Learning what favors binding to a Bacteroides deaminase-reductase domain

The target is a bifunctional deaminase-reductase domain protein from Bacteroides.

Target sequence: MRKLTLYISISLDGYIAEINGGLEWLENFPNPKETDYGYQEFYEKVDTLIMGGKTYRHILDMCDKWPYPEKNTYIISHQPIESNKRGIHYLGENWLEEIKFIKDQKGQDIWLVGGGEIASEMLNAGLIDTMIITEFPVLLGNGIPLYNPPFKKSQWSILRGRYYINGVTQTEYGLKKE

Starting design, a 68-residue minibinder: MSKKEKKKERKKFRKEQKAKFRRAMNALHELYDESKGKGSKIGKRIKRQIYILQALMANFAWADDRLE

The two are predicted to dock like this:
């Protein structure tokens, strides 16, 4: 069965961004070794992306060229999304069952790119198998949290951990099945 | 400041952030294209910077989702 993975960075106190959406704390964090914190290795293990319609549109705002041209991408939206790009597919009202079907097919790993609403629904459905969390040693004191309640309690095992010389840590969590 | 004014200010800030990100990514891709005739070490460093920015795109997009 293909693994569906949430891959994202957080502050030490659990935020993905400052309250105004600011990301200077990530962008300007000292990185003298110029590490990508394993992103390339992760990205090469993925053949499929899943994201919400708002996430899709925000990525389009940030790029002249689609950044993931070699991956199959599924967009979850209340309204159909028209695209001329190969490998970009729309999932409508029955998207939860379609994700279950995709996970049952042969393939490489699946990256849940975002956003928080889709992630919460997937957490409730038990569809996120792993989380790879890159934690920066910064307390923001306030911000936009990674997790968007409500969602059901779940337990997670540590599968592996990495420590970087600049103080960043990365932990891979696996969902404990009940 | 009213709720409406705060929301408008945040949208302006986020629009400017995304424009800055777009310019940085474009510059890196231009440098990467230029590096192809100069040796693999320089190109690998530039590509790594592109990957570092690609990893941040999820944080950008999630932040915008929450702010809307």
């Amino acid at each position: 069965m293909r693994k569906l993975t949430l891959y994202i960075s957080i502050s030490l106190d659990g935020y993905i961004a400052e309250i105004n959406g600011g990301l200077e704390w990530l962008e300007n964090f000292p990185n003298p070794k110029e590490t990508d914190y394993g992103y390339q290795e992760f990205y090469e293990k993925v053949d499929t992306l899943i994201m919400g319609g708002k996430t899709y549109r925000h990525i389009l705002d940030m790029c002249d060229k689609w950044p993931y041209p070699e991956k199959n991408t599924y967009i979850i939206s209340h309204q159909p999304i028209e695209s001329n790009k190969r490998g970009i597919h729309y999932l409508g009202e029955n998207w939860l069952e379609e994700i279950k079907f995709i996970k049952d097919q042969k393939g490489q790993d699946i990256w849940l790119v975002g956003g928080g609403e889709i992630a919460s629904e997937m957490l409730n459905a038990g569809l996120i198998d792993t989380m790879i969390i890159t934690e920066f040693p910064v307390l923001l004191g306030n911000g936009i949290p990674l997790y968007n309640p409500p969602f059901k309690k779940s337990q997670w095992s540590i599968l592996r951990g990495r420590y970087y010389i600049n103080g960043v840590t990365q932990t891979e969590y696996g969902l404990k099945k009940e | 400041m009213s709720k409406k004014e705060k929301k408008k200010e945040r949208k302006k800030f986020r629009k400017e952030q995304k424009a800055k990100f777009r310019r940085a990514m474009n510059a890196l891709h231009e440098l990467y294209d230029e590096s192809k005739g100069k040796g693999s070490k320089i190109g690998k460093r530039i590509k790594r910077q592109i990957y570092i920015l690609q990893a941040l795109m999820a944080n950008f997009a999630w932040a915008d989702d929450r702010l809307e």

Every complex described here is modelled, and every verdict on binding is computed from such a model; nothing has been measured in a laboratory.

What happens when binder M25, a helix 1 residue with no lasting contact to the target, becomes a tryptophan, M25W?

Prediction: the mutant is computed to be neutral, so the running best stays as it is. W25 does find the target, resting against C63 and P67 and hydrogen-bonding to the backbone of K65. K18 loses its packing against target D61, however, so the new contacts may simply be offset elsewhere.

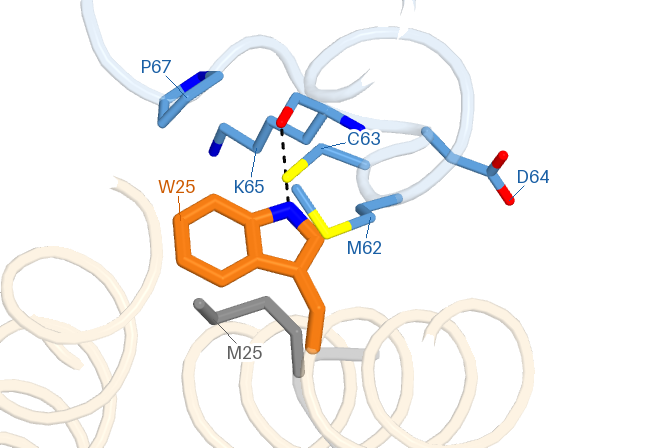
Close-up of M25W with target residues M62, C63, D64, K65 and P67; the old side chain is gray, the new one orange and the target's residues blue. These views use one predicted model apiece and draw its polar contacts as dashes; only those that persist from model to model count as bonds in the text.

Binder F13 and K18 both sit on helix 1, F13 against target N20 and G22, K18 beside D61 and M62. What does the double mutant F13H/K18I do?

Prediction: it is computed to be neutral, and neither mutation is kept. H13 still touches N20 and adds a hydrogen bond to its backbone, but leaves G22. I18 gives up the salt bridge with D61 while gaining contact with H58. Greasy contact may be making up for lost charge pairing here.

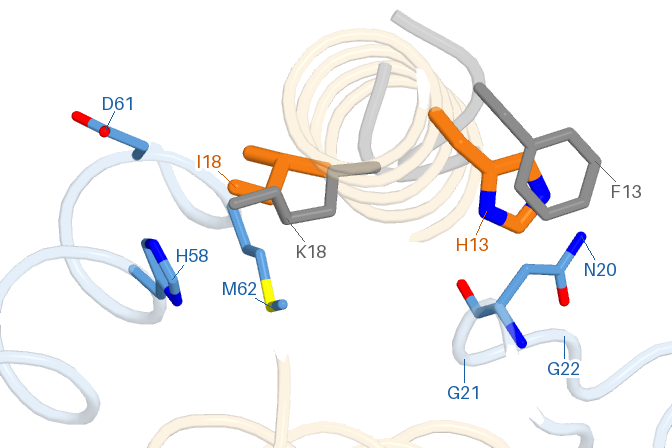
Close-up of F13H and K18I with target residues N20, G21, G22, H58, D61 and M62.

Binder R22, on helix 1, pairs with target D64 and hydrogen-bonds to the backbone of L60 and D61. R48, on helix 2, lies loosely near K33, E34 and D36. How does R22F/R48W fare?

Prediction: the mutant is expected to hurt badly, and the running best is unchanged. F22 keeps contact with M62 and C63 but loses the salt bridge and both backbone hydrogen bonds. W48 gains packing against D36 and Q40. The likeliest reason is that a phenylalanine cannot answer the acid at D64, though the two mutations were not separated.

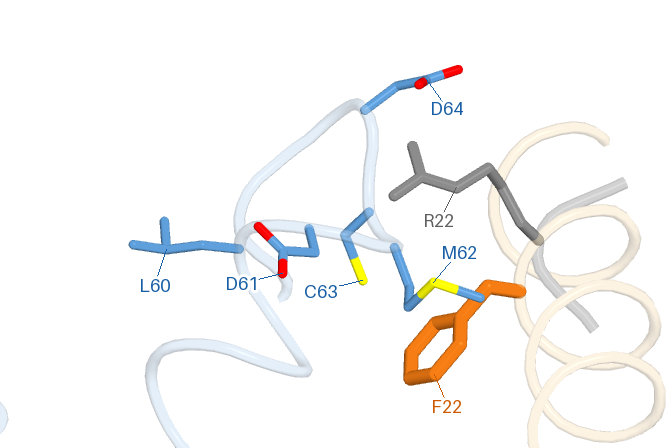
Close-up of R22F with target residues L60, D61, M62, C63 and D64.

On helix 2, binder Y51 lies against target Y39 and Q40, while D65 contacts K54 and hydrogen-bonds to T55 and H58. What if both are trimmed, as Y51F/D65S?

Prediction: no real change is computed, and the running best stands. F51 keeps the ring's contacts and also reaches Y43. S65 still touches K54 but loses the hydrogen bonds to T55 and H58. Those bonds may be worth little overall, perhaps because they replace bonds to water.

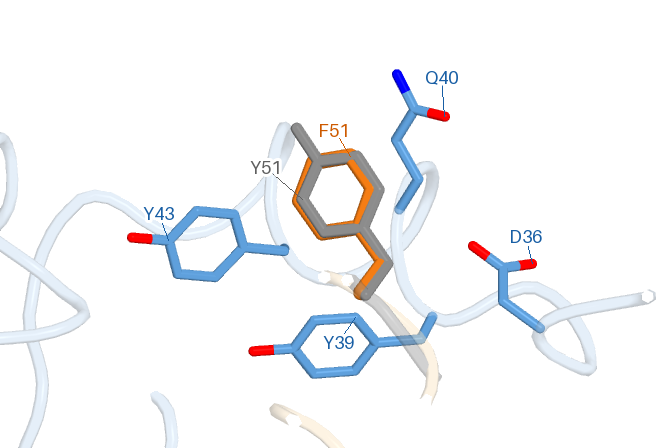
Close-up of Y51F with target residues D36, Y39, Q40 and Y43.

Would K18Q/Y51V, which removes a charge from helix 1 and an aromatic ring from helix 2, shift the balance?

Prediction: this mutant too is computed to be neutral, and it is set aside. Q18 loses the salt bridge with target D61 but touches H58 and M62. V51 gives up Y39, keeps Q40 and meets D36. Both sites seem to accept varied side chains, at least in these pairings.

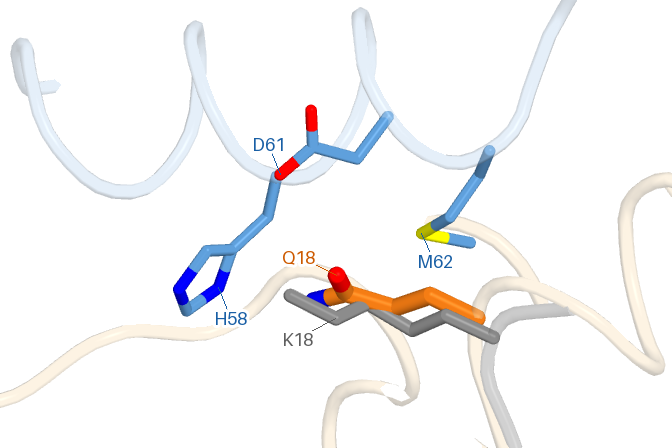
Close-up of K18Q with target residues H58, D61 and M62.

Binder M57 and N59 sit in the middle of helix 2. M57 touches target I59, M62, C63 and P67; N59 touches I8, L23 and L26 and hydrogen-bonds to the backbone of S9 and I16. What does M57I/N59Q do?

Prediction: the mutant is expected to help, and both mutations join the running best. I57 keeps I59 and M62 but drops C63 and P67. Q59 holds both backbone hydrogen bonds and trades L26 for S9. One possible reason is that Q59's longer side chain reaches the polar backbone while still lying against I8 and L23; the credit cannot be divided between the two mutations.

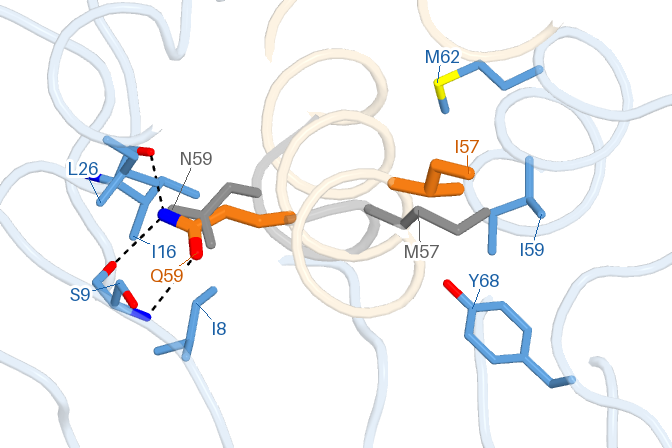
Close-up of M57I and N59Q with target residues I8, S9, I16, L26, I59, M62 and Y68.

In this new background, what does D65S do by itself?

Prediction: it is computed to be neutral, so D65 stays. S65 keeps its contact with target K54 and loses the hydrogen bond to T55. Tested alone, the swap gives the same verdict as it did beside Y51F, which suggests that an acid is not essential here.

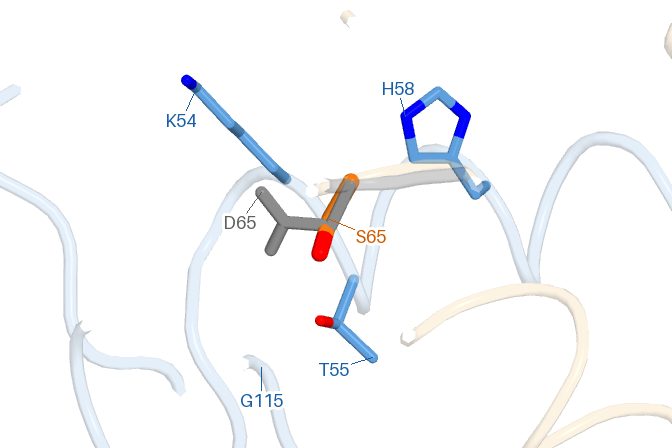
Close-up of D65S with target residues K54, T55, H58 and G115.

Binder K18 now pairs with target D61 and hydrogen-bonds to H58, and D64, near the end of helix 2, also hydrogen-bonds to H58. What follows from K18R/D64N?

Prediction: the mutant is computed to be neutral and is not carried forward. R18 keeps only M62, despite its positive charge. N64 turns to G21, and its backbone rather than its side chain now bonds to H58. Contacts are both lost and gained, and they do not single out a cause.

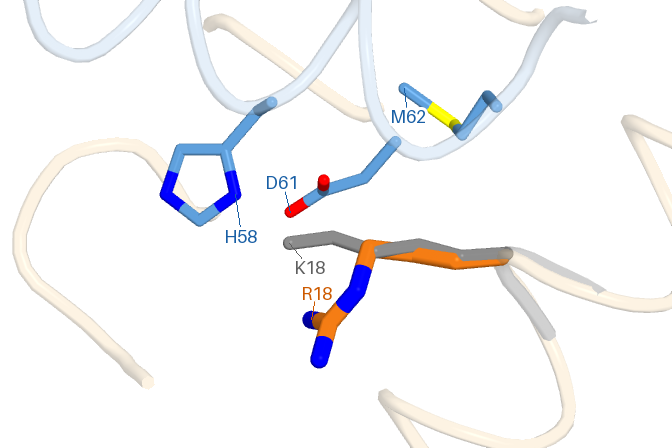
Close-up of K18R with target residues H58, D61 and M62.

Binder W62 fills a broad patch of the target, from L6, I8 and I16 to V113, the glycines 114 to 116, A119 and L146. Q54 lies by Y39, Y43 and Y68. What if they become Q54M/W62Y?

Prediction: little or no change is computed, and the running best holds. M54 loses its side-chain hydrogen bonds to Y39 and the backbone of P67 but still touches all three tyrosines and P67. Y62 loses L6 and V113 yet hydrogen-bonds to the backbone of L146. A smaller aromatic with a polar group may cover enough of this patch.

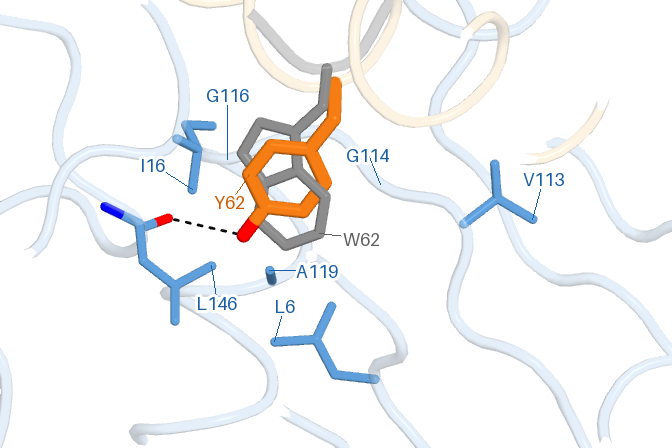
Close-up of W62Y with target residues L6, I16, V113, G114, G116, A119 and L146.

What does D64A, which strips binder D64 back to a small, uncharged side chain, do next to target H58?

Prediction: the mutation is computed to be favorable, and A64 enters the running best. The side-chain hydrogen bond to H58 disappears, but the backbone of A64 bonds to H58 and contact with that histidine remains. Alanine may help by leaving no polar side chain to be stripped of water at the interface.

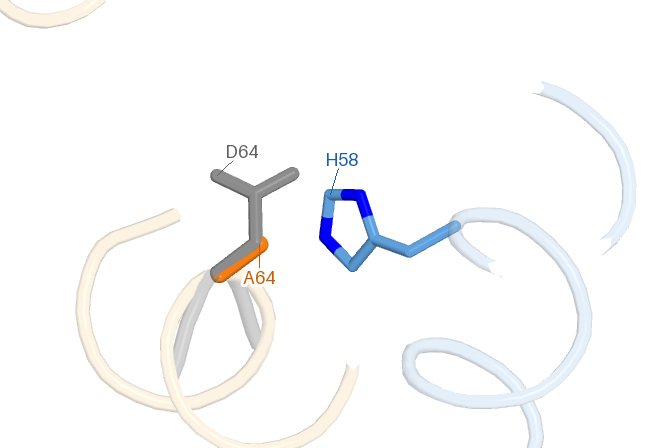
Close-up of D64A with target residue H58.

Binder D65 now forms a salt bridge with target K54 and hydrogen-bonds to T55, while Y51 touches Y39, Q40 and Y43. How does Y51K/D65R, which adds two positive charges, compare?

Prediction: the mutant is expected to hurt, and it is rejected. R65 sits close to K54, a like charge, although it finds a salt bridge with E117. K51 loses Y43. Repulsion at K54 is a plausible reason, since the neutral S65 caused no such penalty, but Y51K may share the blame.

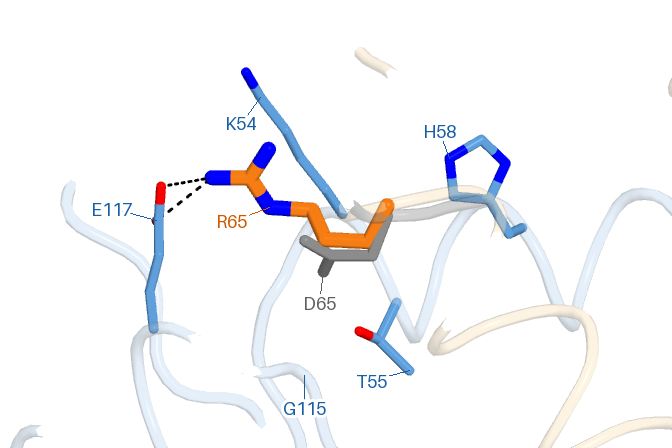
Close-up of D65R with target residues K54, T55, H58, G115 and E117.

Binder A61, on helix 2, faces target H58 and I59. What if it grows into isoleucine while K18 becomes an aromatic, K18Y/A61I?

Prediction: it is expected to hurt badly, so neither mutation is kept. Y18 still hydrogen-bonds to H58 but has no salt bridge with D61. I61 touches more of the target, adding T55 and M62, while R10 and R14 on helix 1 lose contacts with I19 and N20. Extra bulk at 61 may push the helices out of place, though this pair cannot prove it.

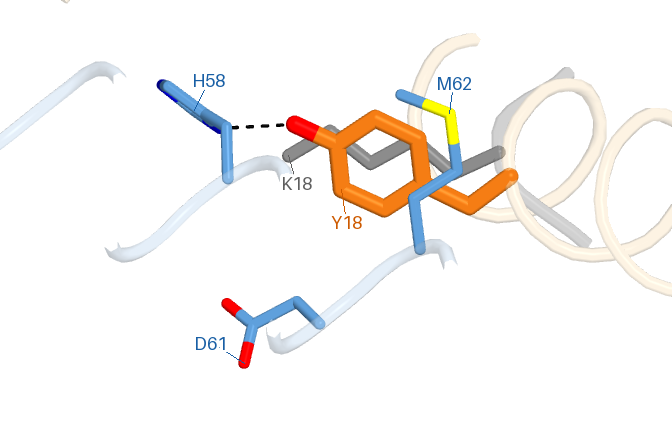
Close-up of K18Y with target residues H58, D61 and M62.

And with K18 left alone, what does A61F do?

Prediction: the single mutation is computed to be strongly unfavorable, and A61 remains. F61 keeps H58 and I59 and adds M62, yet R14 loses its hydrogen bond to the backbone of N20 and K18 its packing against D61. More contact at the site does not mean a better fit overall; the probable reason is that a large side chain crowds a space suited to alanine.

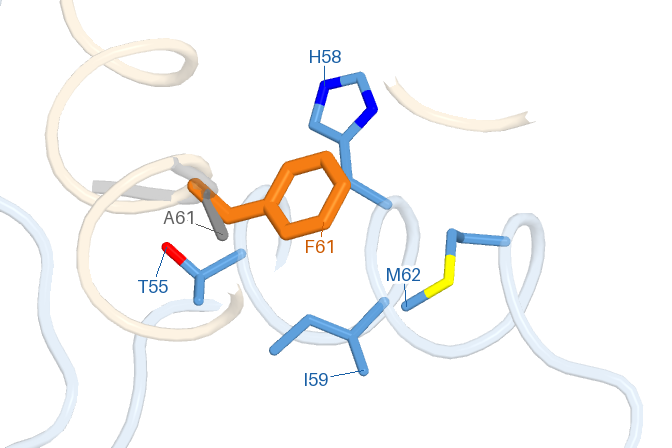
Close-up of A61F with target residues T55, H58, I59 and M62.

Binder A55 sits on helix 2 against target Y39. What does A55G/Q59N do, removing that methyl group and shortening Q59?

Prediction: the mutant is expected to hurt badly, and the running best is untouched. G55 all but loses Y39. N59 keeps the contacts of Q59, including both backbone hydrogen bonds, and adds L26. Since glycine makes helices more flexible, A55G is a reasonable suspect, but the pair was never split.

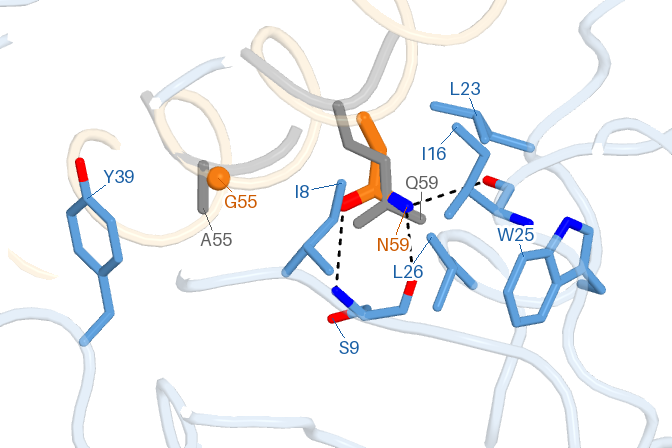
Close-up of A55G and Q59N with target residues I8, S9, I16, L23, W25, L26 and Y39.

Can the aromatics at 21 and 62 both carry a hydroxyl group, as in F21Y/W62Y?

Prediction: they can at no clear cost, since the mutant is computed to be neutral; it is not adopted. Y21 keeps target E27 and M62 and adds a hydrogen bond to E27. Y62 loses L6, V113 and A119 but hydrogen-bonds to the backbone of L146. New polar contacts may balance the lost packing.

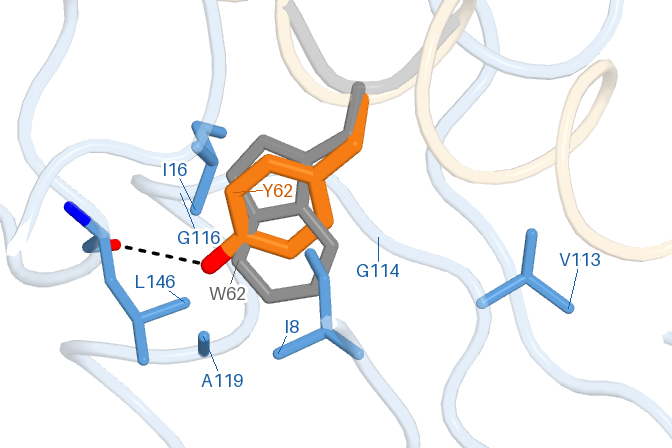
Close-up of W62Y with target residues I8, I16, V113, G114, G116, A119 and L146.

What if binder Q59 gives up its polar end for a greasy one, Q59L?

Prediction: the mutation is computed to be neutral, and Q59 stays. L59 loses the hydrogen bonds to the backbone of target S9 and I16 but lies against I8, I16 and L23. Nonpolar contact probably compensates for the missing bonds.

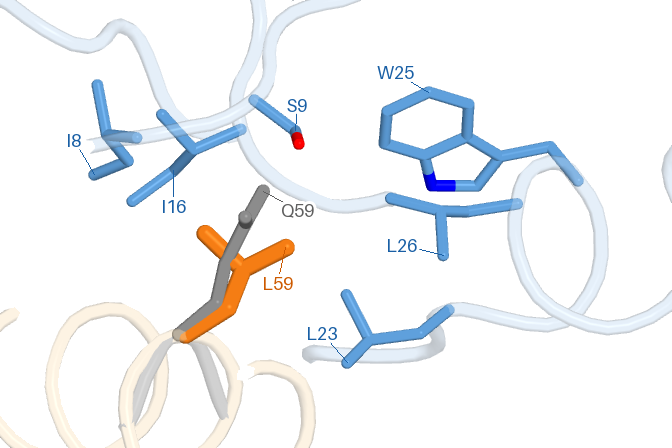
Close-up of Q59L with target residues I8, S9, I16, L23, W25 and L26.

Binder N26, on helix 1, hydrogen-bonds to target D64. What comes of N26K/W62Q, which also replaces the large tryptophan with a polar chain?

Prediction: surprisingly, it is computed to be neutral, and the running best is kept. K26 has only faint contact with D64. Q62 retains G114 and a hydrogen bond to the backbone of V113, losing most of the tryptophan's patch. The contacts do not explain why so large a loss appears to cost so little.

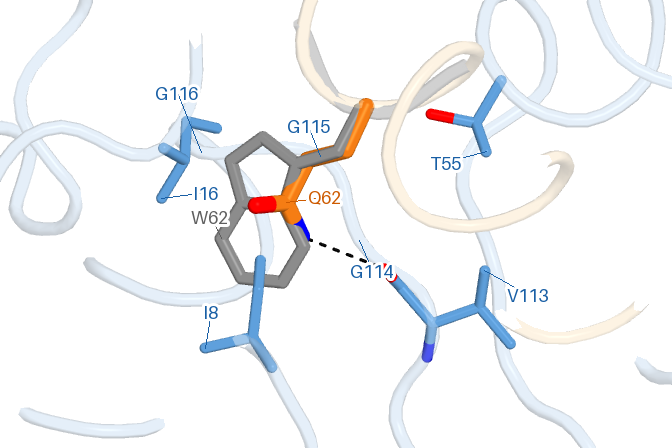
Close-up of W62Q with target residues I8, I16, T55, V113, G114, G115 and G116.

Does N26T, a smaller polar side chain at the same helix 1 site, change anything?

Prediction: it is computed to be neutral, and N26 is retained. T26 still hydrogen-bonds to target D64, and nearby H29 gains contact with K65. Keeping the polar contact with D64 may be why the swap is so quiet.

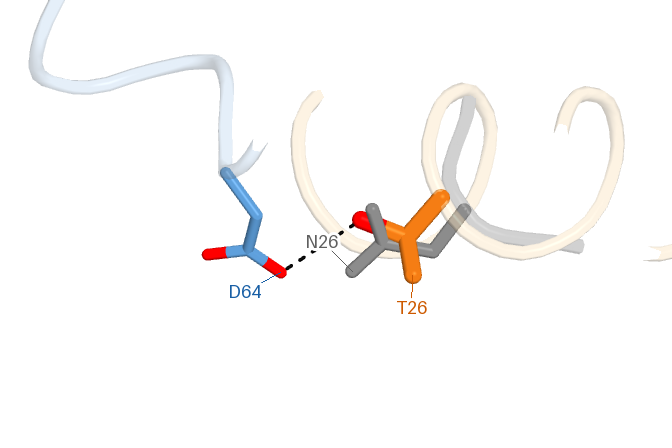
Close-up of N26T with target residue D64.

The overall best is therefore the starting design with M57I, N59Q and D64A, computed to be far more favorable than the start.

Final design: MSKKEKKKERKKFRKEQKAKFRRAMNALHELYDESKGKGSKIGKRIKRQIYILQALIAQFAWAADRLE

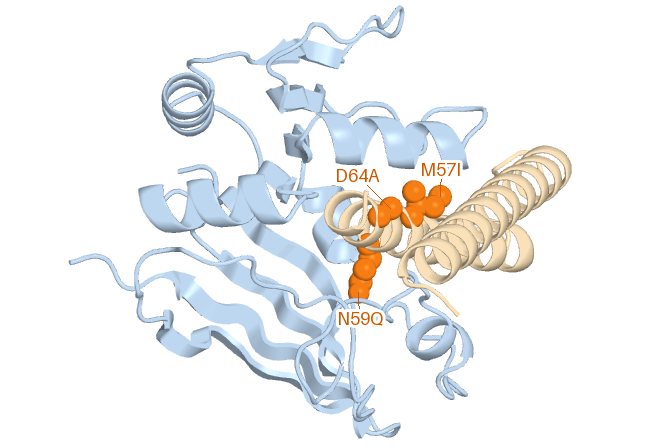
The whole final complex, with the target pale blue, the binder pale orange and the side chains that differ from the start shown as orange spheres.

What does this target want from a binder? The predictions favor a snug helix 2 with small side chains where it runs close to the target. Position 61 should stay alanine: phenylalanine alone is expected to hurt badly, as is isoleucine alongside K18Y. Position 64, beside target H58, favors alanine over aspartate. Position 55 also looks best as alanine, though glycine was tried only with Q59N.

In the middle of that helix, isoleucine at 57 and glutamine at 59 are favored as a pair. Position 59 meets both greasy residues and exposed backbone, so leucine is tolerated as well.

Charge matters at the edges. Arginine at 22 suits target D64 and the nearby backbone, and losing it is a likely, though unisolated, cause of a large predicted drop. At 65, near target K54, aspartate or serine is acceptable, while arginine is best avoided, with the caveat that it came with Y51K.

Other positions look forgiving. W62 touches more of the target than any other binder residue, yet tyrosine and glutamine there, each tried with a partner, are computed to be neutral. Positions 18, 25 and 26 also accept several changes. The wider lesson is that counting contacts is not enough: a mutation can add them locally and still be expected to hurt.